# Tuning a nanobody against a clostridial Se/S carrier-like protein

The target is a putative Se/S carrier protein-like domain-containing protein from Clostridia.

Target sequence: MKENKTFLATFLSVSHAVKFEKVLKQAGYYTYSIPVPREISSSCGIAVRFTGESTDFIEGFVKTHKLQMDRLYEVKENEDTGKKSYMLISDKP

Starting nanobody, numbered sequentially rather than by an antibody scheme: QVQLQESGGGLVQPGGSLRLSCAASGLTSDPVRMSWYRQAPGKERELVATTYIRTGITQYADSVKGRFTISRDNAKNTVSLQMNSLKPEDTAVYYCNLRVPEGDRPYNYWGQGTQVTVSS

Modelled complex:
């Protein structure tokens, strides 16, 4: 049963990324920072990877908790190769 | 030992109301998030409503906004879901979920589920 999706958020600044990760962790999301993957261009070299319920719910969370992000991606992993791909979901805060 | 007990499910006609309740016992830490999920036959489990304990913010799936209200008893680790204007599409097993911080990965406690059936 698939209950959660994996997301990656990018940011315009490090301070936005730090707050985003902190607030998600405090709200009970599995969350951690990583270097921005090479496939992705970003102003900040830090991205936040986390698991979430759905795109709509995550976007609502960001709005209601007054968080700032630049772009949101869904992370897909090929089960046979382990290769990750990043599917852009949102590029507007 | 942590246990979650849902109650309040049942059969109701369209337009009716139900109130679900979830009582937690045995918790050694306070949850950071209390939620209701639902799962209809042949569908994936979906998040219906959640309350974030530290901020008091509530959030709802679009399909239930304006009809469902999540609330928390301040004195206890009890969460309720008031469901008004019920529709046949709300028919599902409803699960209570509590998330408790545990290092980097939150620990999830799930109830056994309570059936809600909305039918003429």
């Amino acid at each position: 049963m698939k209950e959660n999706k994996t997301f990656l958020a990018t940011f315009l600044s490090v301070s936005h990324a730090v707050k985003f990760e902190k607030v998600l962790k405090q709200a009970g999301y599995y969350t951690y920072s990583i270097p921005v993957p090479r496939e992705i261009s970003s102003s900040c070299g830090i991205a936040v990877r986390f698991t979430g319920e759905s795109t709509d719910f995550i976007e609502g969370f960001v709005k209601t908790h007054k968080l700032q992000m630049d772009r949101l991606y869904e992370v897909k992993e090929n089960e046979d190769t382990g290769k990750k791909s990043y599917m852009l979901i949102s590029d507007k805060p | 030992q942590v246990q979650l007990q849902e109650s309040g499910g049942g059969l109701v006609q369209p337009g009716g109301s139900l109130r679900l309740s979830c009582a937690a016992s045995g918790l050694t830490s306070d949850p950071v998030r209390m939620s209701w999920y639902r799962q209809a036959p042949g569908k994936e489990r979906e998040l219906v409503a959640t309350t974030y304990i530290r901020t008091g913010i509530t959030q709802y799936a679009d399909s239930v906004k304006g009809r469902f209200t999540i609330s928390r008893d301040n004195a206890k680790n009890t969460v309720s879901l008031q469901m008004n204007s019920l529709k046949p599409e709300d028919t599902a097993v409803y699960y209570c979920n509590l998330r408790v911080p545990e290092g980097d990965r939150p620990y999830n406690y799930w109830g056994q589920g309570t059936q809600v059936t909305v039918s003429s």

All structures and effects on binding described here come from computational prediction, not laboratory measurement.

## 1. Tyr52→Ser

Does Tyr52→Ser, in the binder's CDR2, cost us anything? Yes, predicted binding falls. The tyrosine rests against the target's helical residues Ala27, Phe61 and His65, whereas the serine variant cannot be placed reliably. Serine is probably too small to cover that surface, and the starting design remains our baseline.

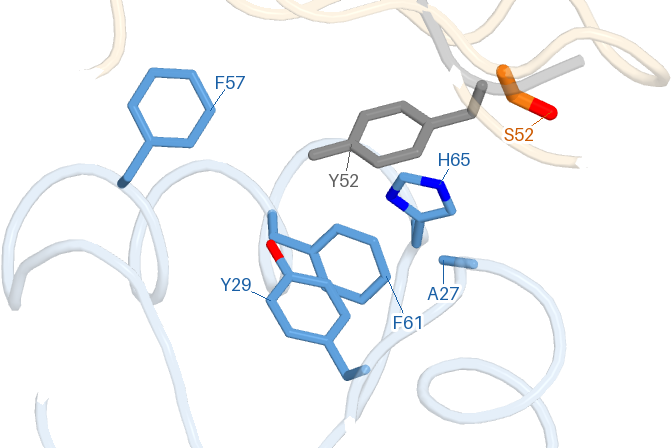
Tyr52→Ser laid onto the baseline pose, with the old side chain gray, the new one orange, and target residues including Ala27, Phe61 and His65 blue. In every panel, a dashed line is a polar contact in that particular model; a bond that most other predictions lack is treated as absent in the text.

## 2. Tyr52→Pro

Does Tyr52→Pro raise, lower or preserve binding? It lowers it in the prediction, leaving no dependable pose. Proline cannot match tyrosine's reach toward the target's Ala27, Phe61 and His65, and its rigid backbone may also distort CDR2.

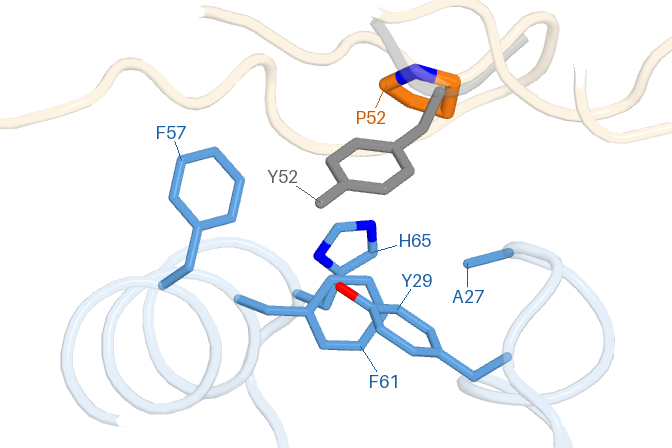
Tyr52→Pro overlaid on the baseline pose, near target Ala27, Phe61 and His65.

## 3. Arg54→Lys

Would the CDR2 swap Arg54→Lys improve our hit? Yes, it is a predicted improvement. Arginine leans on the target's Gln26, which lysine only grazes, but the binder's framework Tyr37 now packs against and hydrogen-bonds to the target's Glu53. The smaller cation may let the nanobody settle differently. Lys54 joins the baseline.

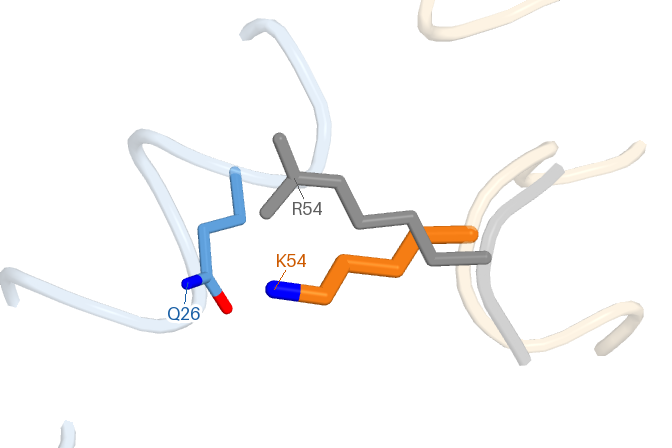
Arg54→Lys beside target Gln26.

## 4. Arg33→Pro

Plainly, does Arg33→Pro in CDR1 help or harm? It harms predicted binding severely. Arginine forms a salt bridge with Glu53 in a target loop, and the proline variant has no trustworthy placement. Either the lost charge or a strained backbone could be responsible.

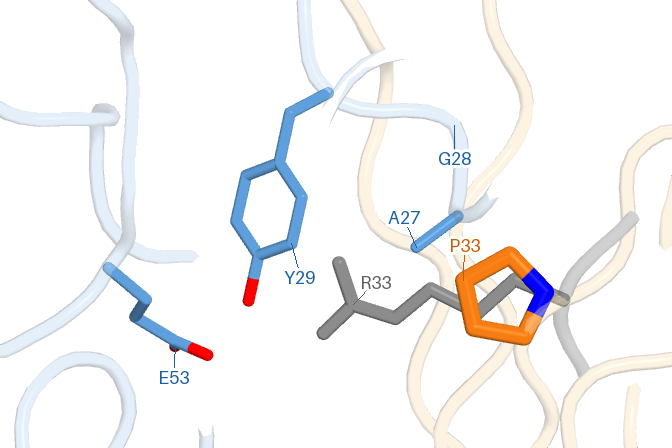
Arg33→Pro with target Ala27, Gly28, Tyr29 and Glu53.

## 5. Tyr52→Phe

Is there a price for Tyr52→Phe? Yes, modelled binding weakens. In the current baseline, the tyrosine adds a hydrogen bond to the target's Tyr29 to its ring contacts. Phenylalanine lacks only the hydroxyl, yet the pose becomes uncertain, suggesting that an aromatic ring alone is not enough.

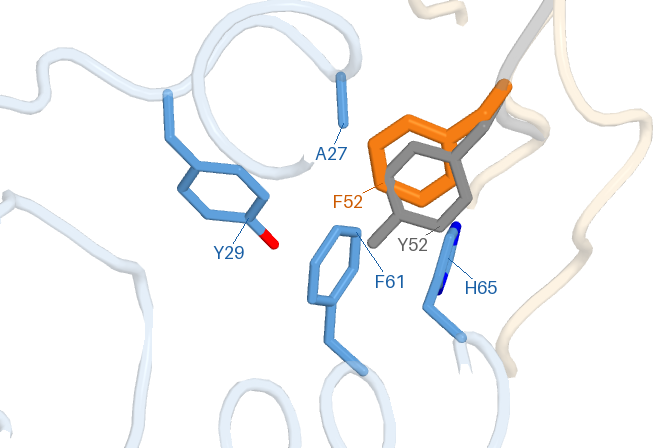
Tyr52→Phe on the baseline pose, among target Ala27, Tyr29, Phe61 and His65.

## 6. Ile57→Val and Arg99→Lys

Do Ile57→Val in CDR2 and Arg99→Lys in CDR3 together raise, lower or preserve binding? They lower it sharply in the model. The isoleucine lies against the target's Thr64 and His65, while the arginine pairs with its Glu53 and hydrogen-bonds to its Gly28 backbone. The variant finds no convincing pose. Both swaps shorten a side chain's reach, but we cannot apportion the loss between them.

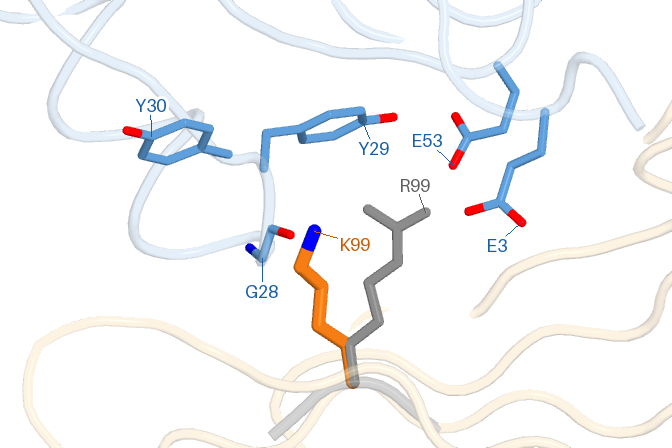
Arg99→Lys overlaid on the baseline pose, near target Gly28, Tyr29 and Glu53.

## 7. Arg33→Gln

Would trading the baseline for Arg33→Gln improve matters? No, it is a large predicted setback. The salt bridge to the target's Glu53 is no longer possible, and the binder's placement is unresolved. Glutamine is polar and avoids proline's backbone constraint, so the missing charge becomes a likelier explanation.

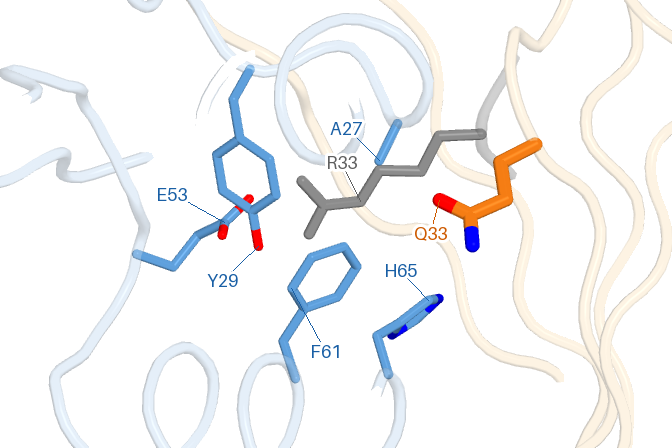
Arg33→Gln with target Ala27, Tyr29 and Glu53.

## 8. Val32→Ala

Does Val32→Ala in CDR1 help or harm? It helps, according to the prediction. Valine only brushes the target's Gln26, Ala27 and Gly28, whereas alanine sits against Ala27. Trimming the branched side chain may let CDR1 approach the end of this helix more closely. We carry Ala32 forward.

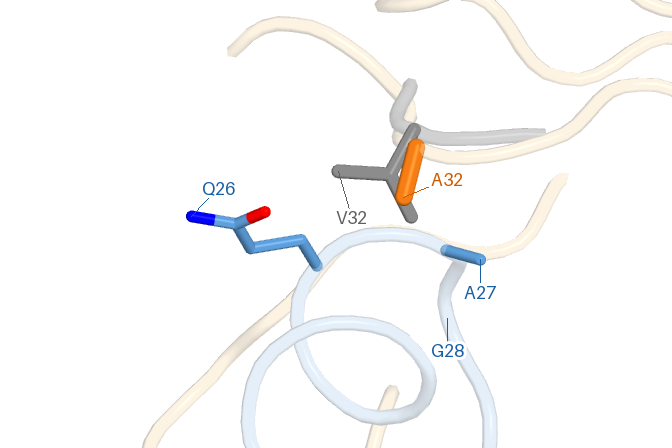
Val32→Ala beside target Gln26, Ala27 and Gly28.

## 9. Pro101→Leu

Does Pro101→Leu in CDR3 cost us any binding? No, the model shows a gain. Proline makes no lasting contact, but leucine reaches the target's Gln26, and the binder's Asp104 now meets the target's Lys25. Even polar side chains offer carbon surface for packing, which leucine probably exploits. Leu101 enters the baseline.

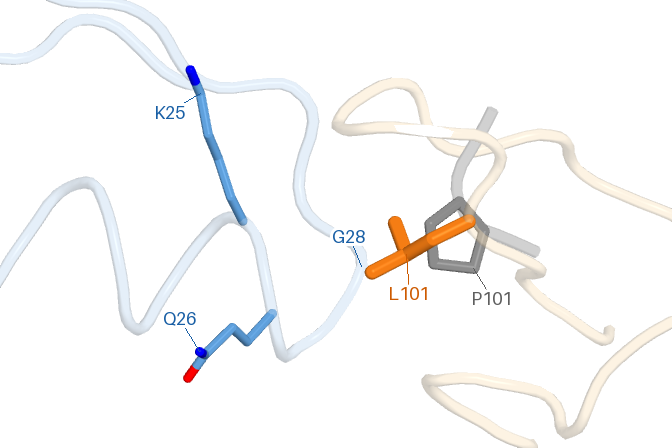
Pro101→Leu with target Lys25, Gln26 and Gly28.

## 10. Thr50→Ser

Does binding rise, fall or hold with Thr50→Ser in CDR2? It is predicted to fall steeply. Both residues merely skim the target's Phe57, and the binder's Arg33 even gains a hydrogen bond to the target's Tyr29. The contacts do not explain this loss.

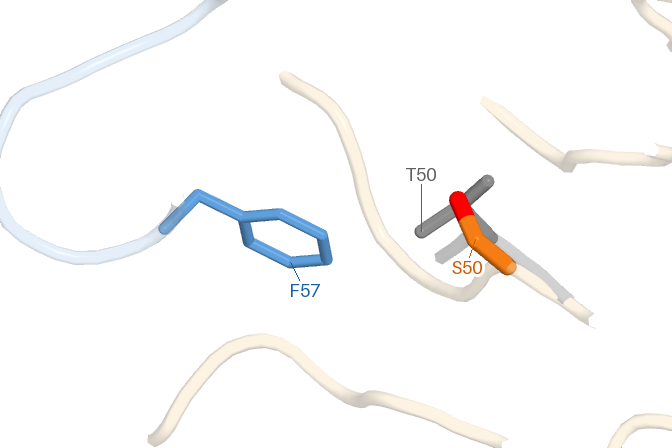
Thr50→Ser beside target Phe57.

## 11. Gln59→Arg and Pro106→Leu

Would Gln59→Arg in CDR2 with Pro106→Leu in CDR3 give us a better hit? No, the computed result is a major setback. The glutamine hydrogen-bonds to the target's Phe57 backbone and lies against its Phe57 and Phe61, while the proline rests on its Gly28 and Tyr30. No reliable pose emerges for the variant. A charge beside the aromatic patch or a loosened CDR3 could be responsible, and this step cannot separate them.

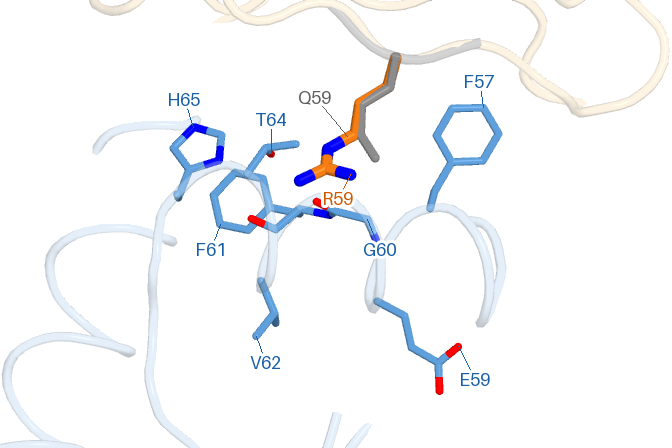
Gln59→Arg on the baseline pose, near target Phe57, Gly60 and Phe61.

## 12. Arg33→Met

Is Arg33→Met helpful or harmful? It is very harmful to modelled binding. Methionine trades the salt bridge with the target's Glu53 for packing on its Tyr29. In CDR3, Leu101 gains contact with the target's Gly28, but Pro106 loses it, and Asp104 leaves the target's Lys25. Hydrophobic contact seems a poor substitute for the charge pair.

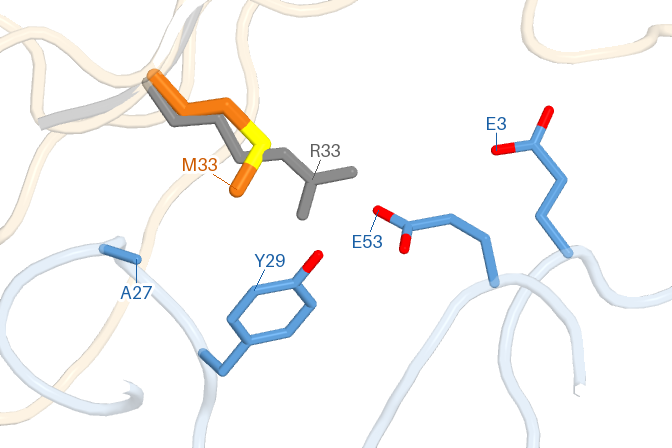
Arg33→Met with target Glu3, Ala27, Tyr29 and Glu53.

## 13. Arg33→Ser

Do we give up anything with Arg33→Ser? Yes, a great deal of predicted binding. Serine loses the bridge to the target's Glu53 and scarcely reaches its Ala27. The binder's Arg99 now packs against the target's Tyr29, but the binder's Tyr52 no longer does, and its Asp104 parts from the target's Lys25. As with the other neutral replacements, the lost charge is the likely cause.

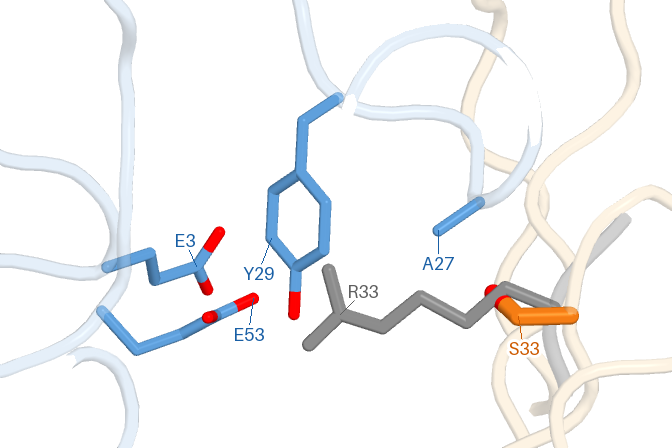
Arg33→Ser near target Glu3, Ala27, Tyr29 and Glu53.

## 14. Tyr52→Gly

Will Tyr52→Gly raise, lower or preserve binding? It lowers predicted binding drastically. The tyrosine nestles among the target's Ala27, Tyr29, Phe61 and His65, hydrogen-bonding to Tyr29. Glycine has no side chain to do either job, which probably explains why the model settles on no clear pose.

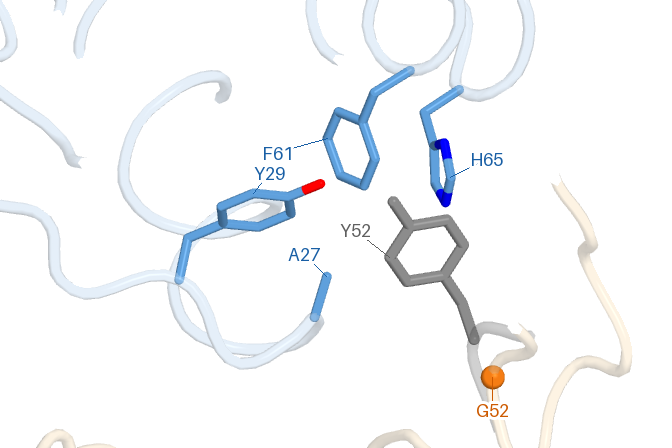
Tyr52→Gly overlaid on the baseline pose, with target Ala27, Tyr29, Phe61 and His65.

## 15. Arg99→Leu

Would adopting Arg99→Leu improve the design? No, it is a severe setback in the model, and the pose is left in doubt. In this baseline, the arginine forms salt bridges with the target's Glu3 and Glu53 and hydrogen-bonds to its Gly28 backbone. Leucine's side chain can do none of this and appears ill suited to so acidic a spot.

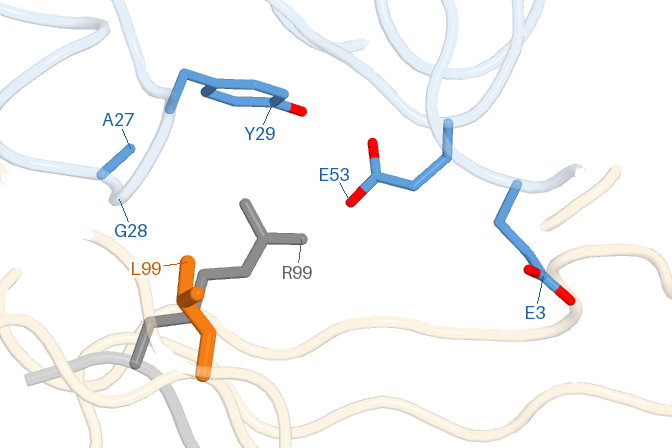
Arg99→Leu with target Glu3, Gly28 and Glu53.

## 16. Tyr52→Arg

Does Tyr52→Arg help or hurt? It hurts computed binding badly, and no credible placement remains. Arginine is large and donates hydrogen bonds, but its flexible, charged chain probably fits poorly where tyrosine meets the target's Ala27, Tyr29, Phe61 and His65.

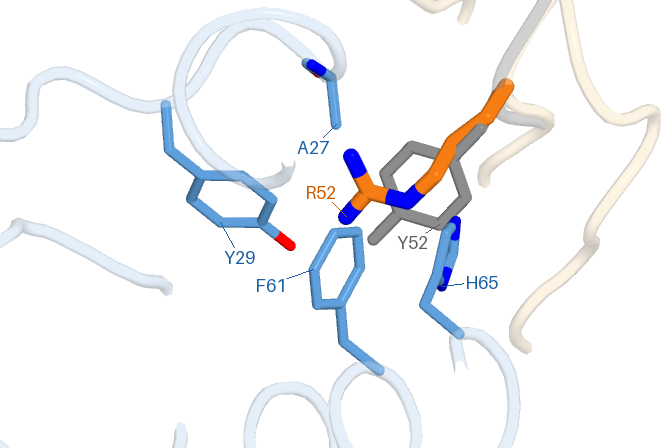
Tyr52→Arg on the baseline pose, among target Ala27, Tyr29, Phe61 and His65.

## 17. Thr55→Ser and Asn108→Gln

Do Thr55→Ser in CDR2 and Asn108→Gln in CDR3 cost us anything? No, predicted binding improves. Threonine hardly meets the target's His65, whereas serine hydrogen-bonds to it. Binder position 108 has no persistent target contact before or after. The new bond is a plausible reason, but neither swap is tested alone, and both pass into the baseline.

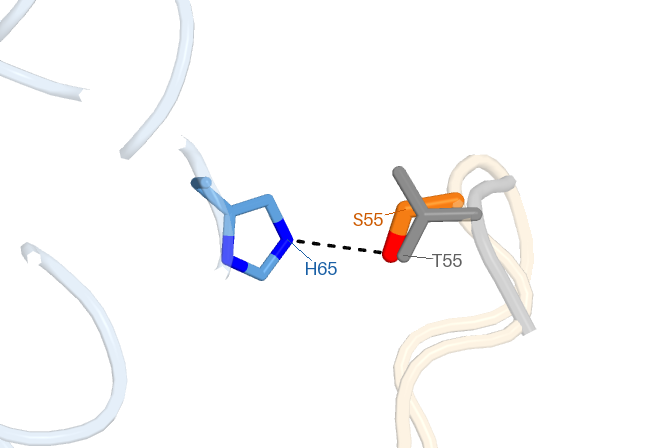
Thr55→Ser beside target His65.

## 18. Tyr52→Lys

Does Tyr52→Lys strengthen, weaken or preserve binding? It weakens it greatly in the prediction, leaving the complex ill defined. Lysine has no flat ring to lay against the target's Ala27, Tyr29, Phe61 and His65, and burying its charge there is probably costly.

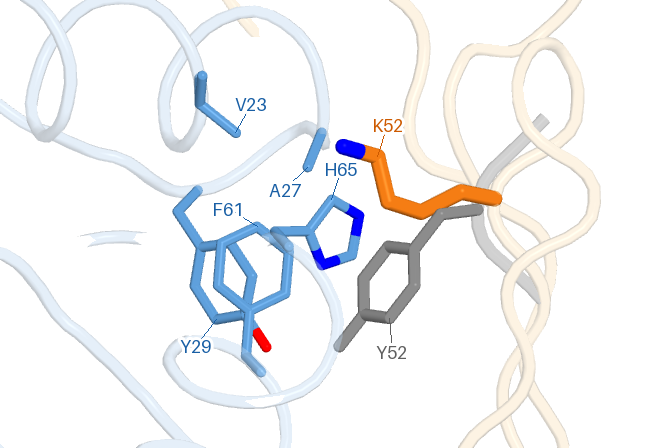
Tyr52→Lys overlaid on the baseline pose, near target Ala27, Tyr29, Phe61 and His65.

## 19. Thr50→Leu

Would Thr50→Leu improve on the baseline? No, it is a predicted setback. Leucine packs against the target's Phe57, which threonine only grazes, and the binder's Arg33 gains a hydrogen bond to the target's Tyr29. However, the binder's Lys54 and Arg99 lose their packing on the target's Gln26 and Gly28, respectively. The extra bulk may shift the binder at the expense of these other contacts.

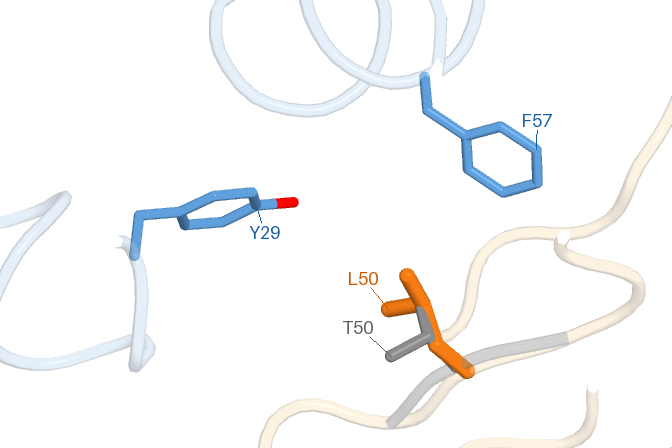
Thr50→Leu with target Tyr29 and Phe57.

## What this target wants from a binder

The best design carries Val32→Ala, Arg54→Lys, Thr55→Ser, Pro101→Leu and Asn108→Gln. It is predicted to bind far better than the start, with a confidently modelled interface.

Final nanobody: QVQLQESGGGLVQPGGSLRLSCAASGLTSDPARMSWYRQAPGKERELVATTYIKSGITQYADSVKGRFTISRDNAKNTVSLQMNSLKPEDTAVYYCNLRVLEGDRPYQYWGQGTQVTVSS

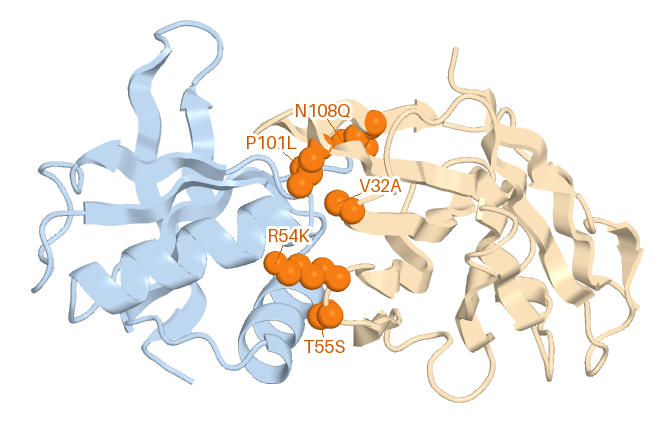
The whole final complex, with the target pale blue, the binder pale orange and side chains that differ from the start as orange spheres.

The predictions favor arginine at binder positions 33 and 99, both paired with the target's Glu53, which also takes a hydrogen bond from the binder's Tyr37. At binder position 52 they favor tyrosine, apparently for both ring and hydroxyl, against the target's Ala27, Tyr29, Phe61 and His65. The binder's Leu47, Ile57 and Gln59 cover the target helix from Phe57 to His65, and its Pro106 rests on the target's Gly28 and Tyr30, though none of these four binder residues is tested alone.

Around that core, the predictions favor a small alanine at binder position 32, lysine at 54 and leucine at 101, all near the target's Gln26 and Ala27. Serine at 55, bonding to the target's His65, is favored in combination with glutamine at 108. They argue against neutral residues at 33 or 99, against replacing the binder's Tyr52 even with phenylalanine, and against shrinking its Thr50 to serine or enlarging it to leucine.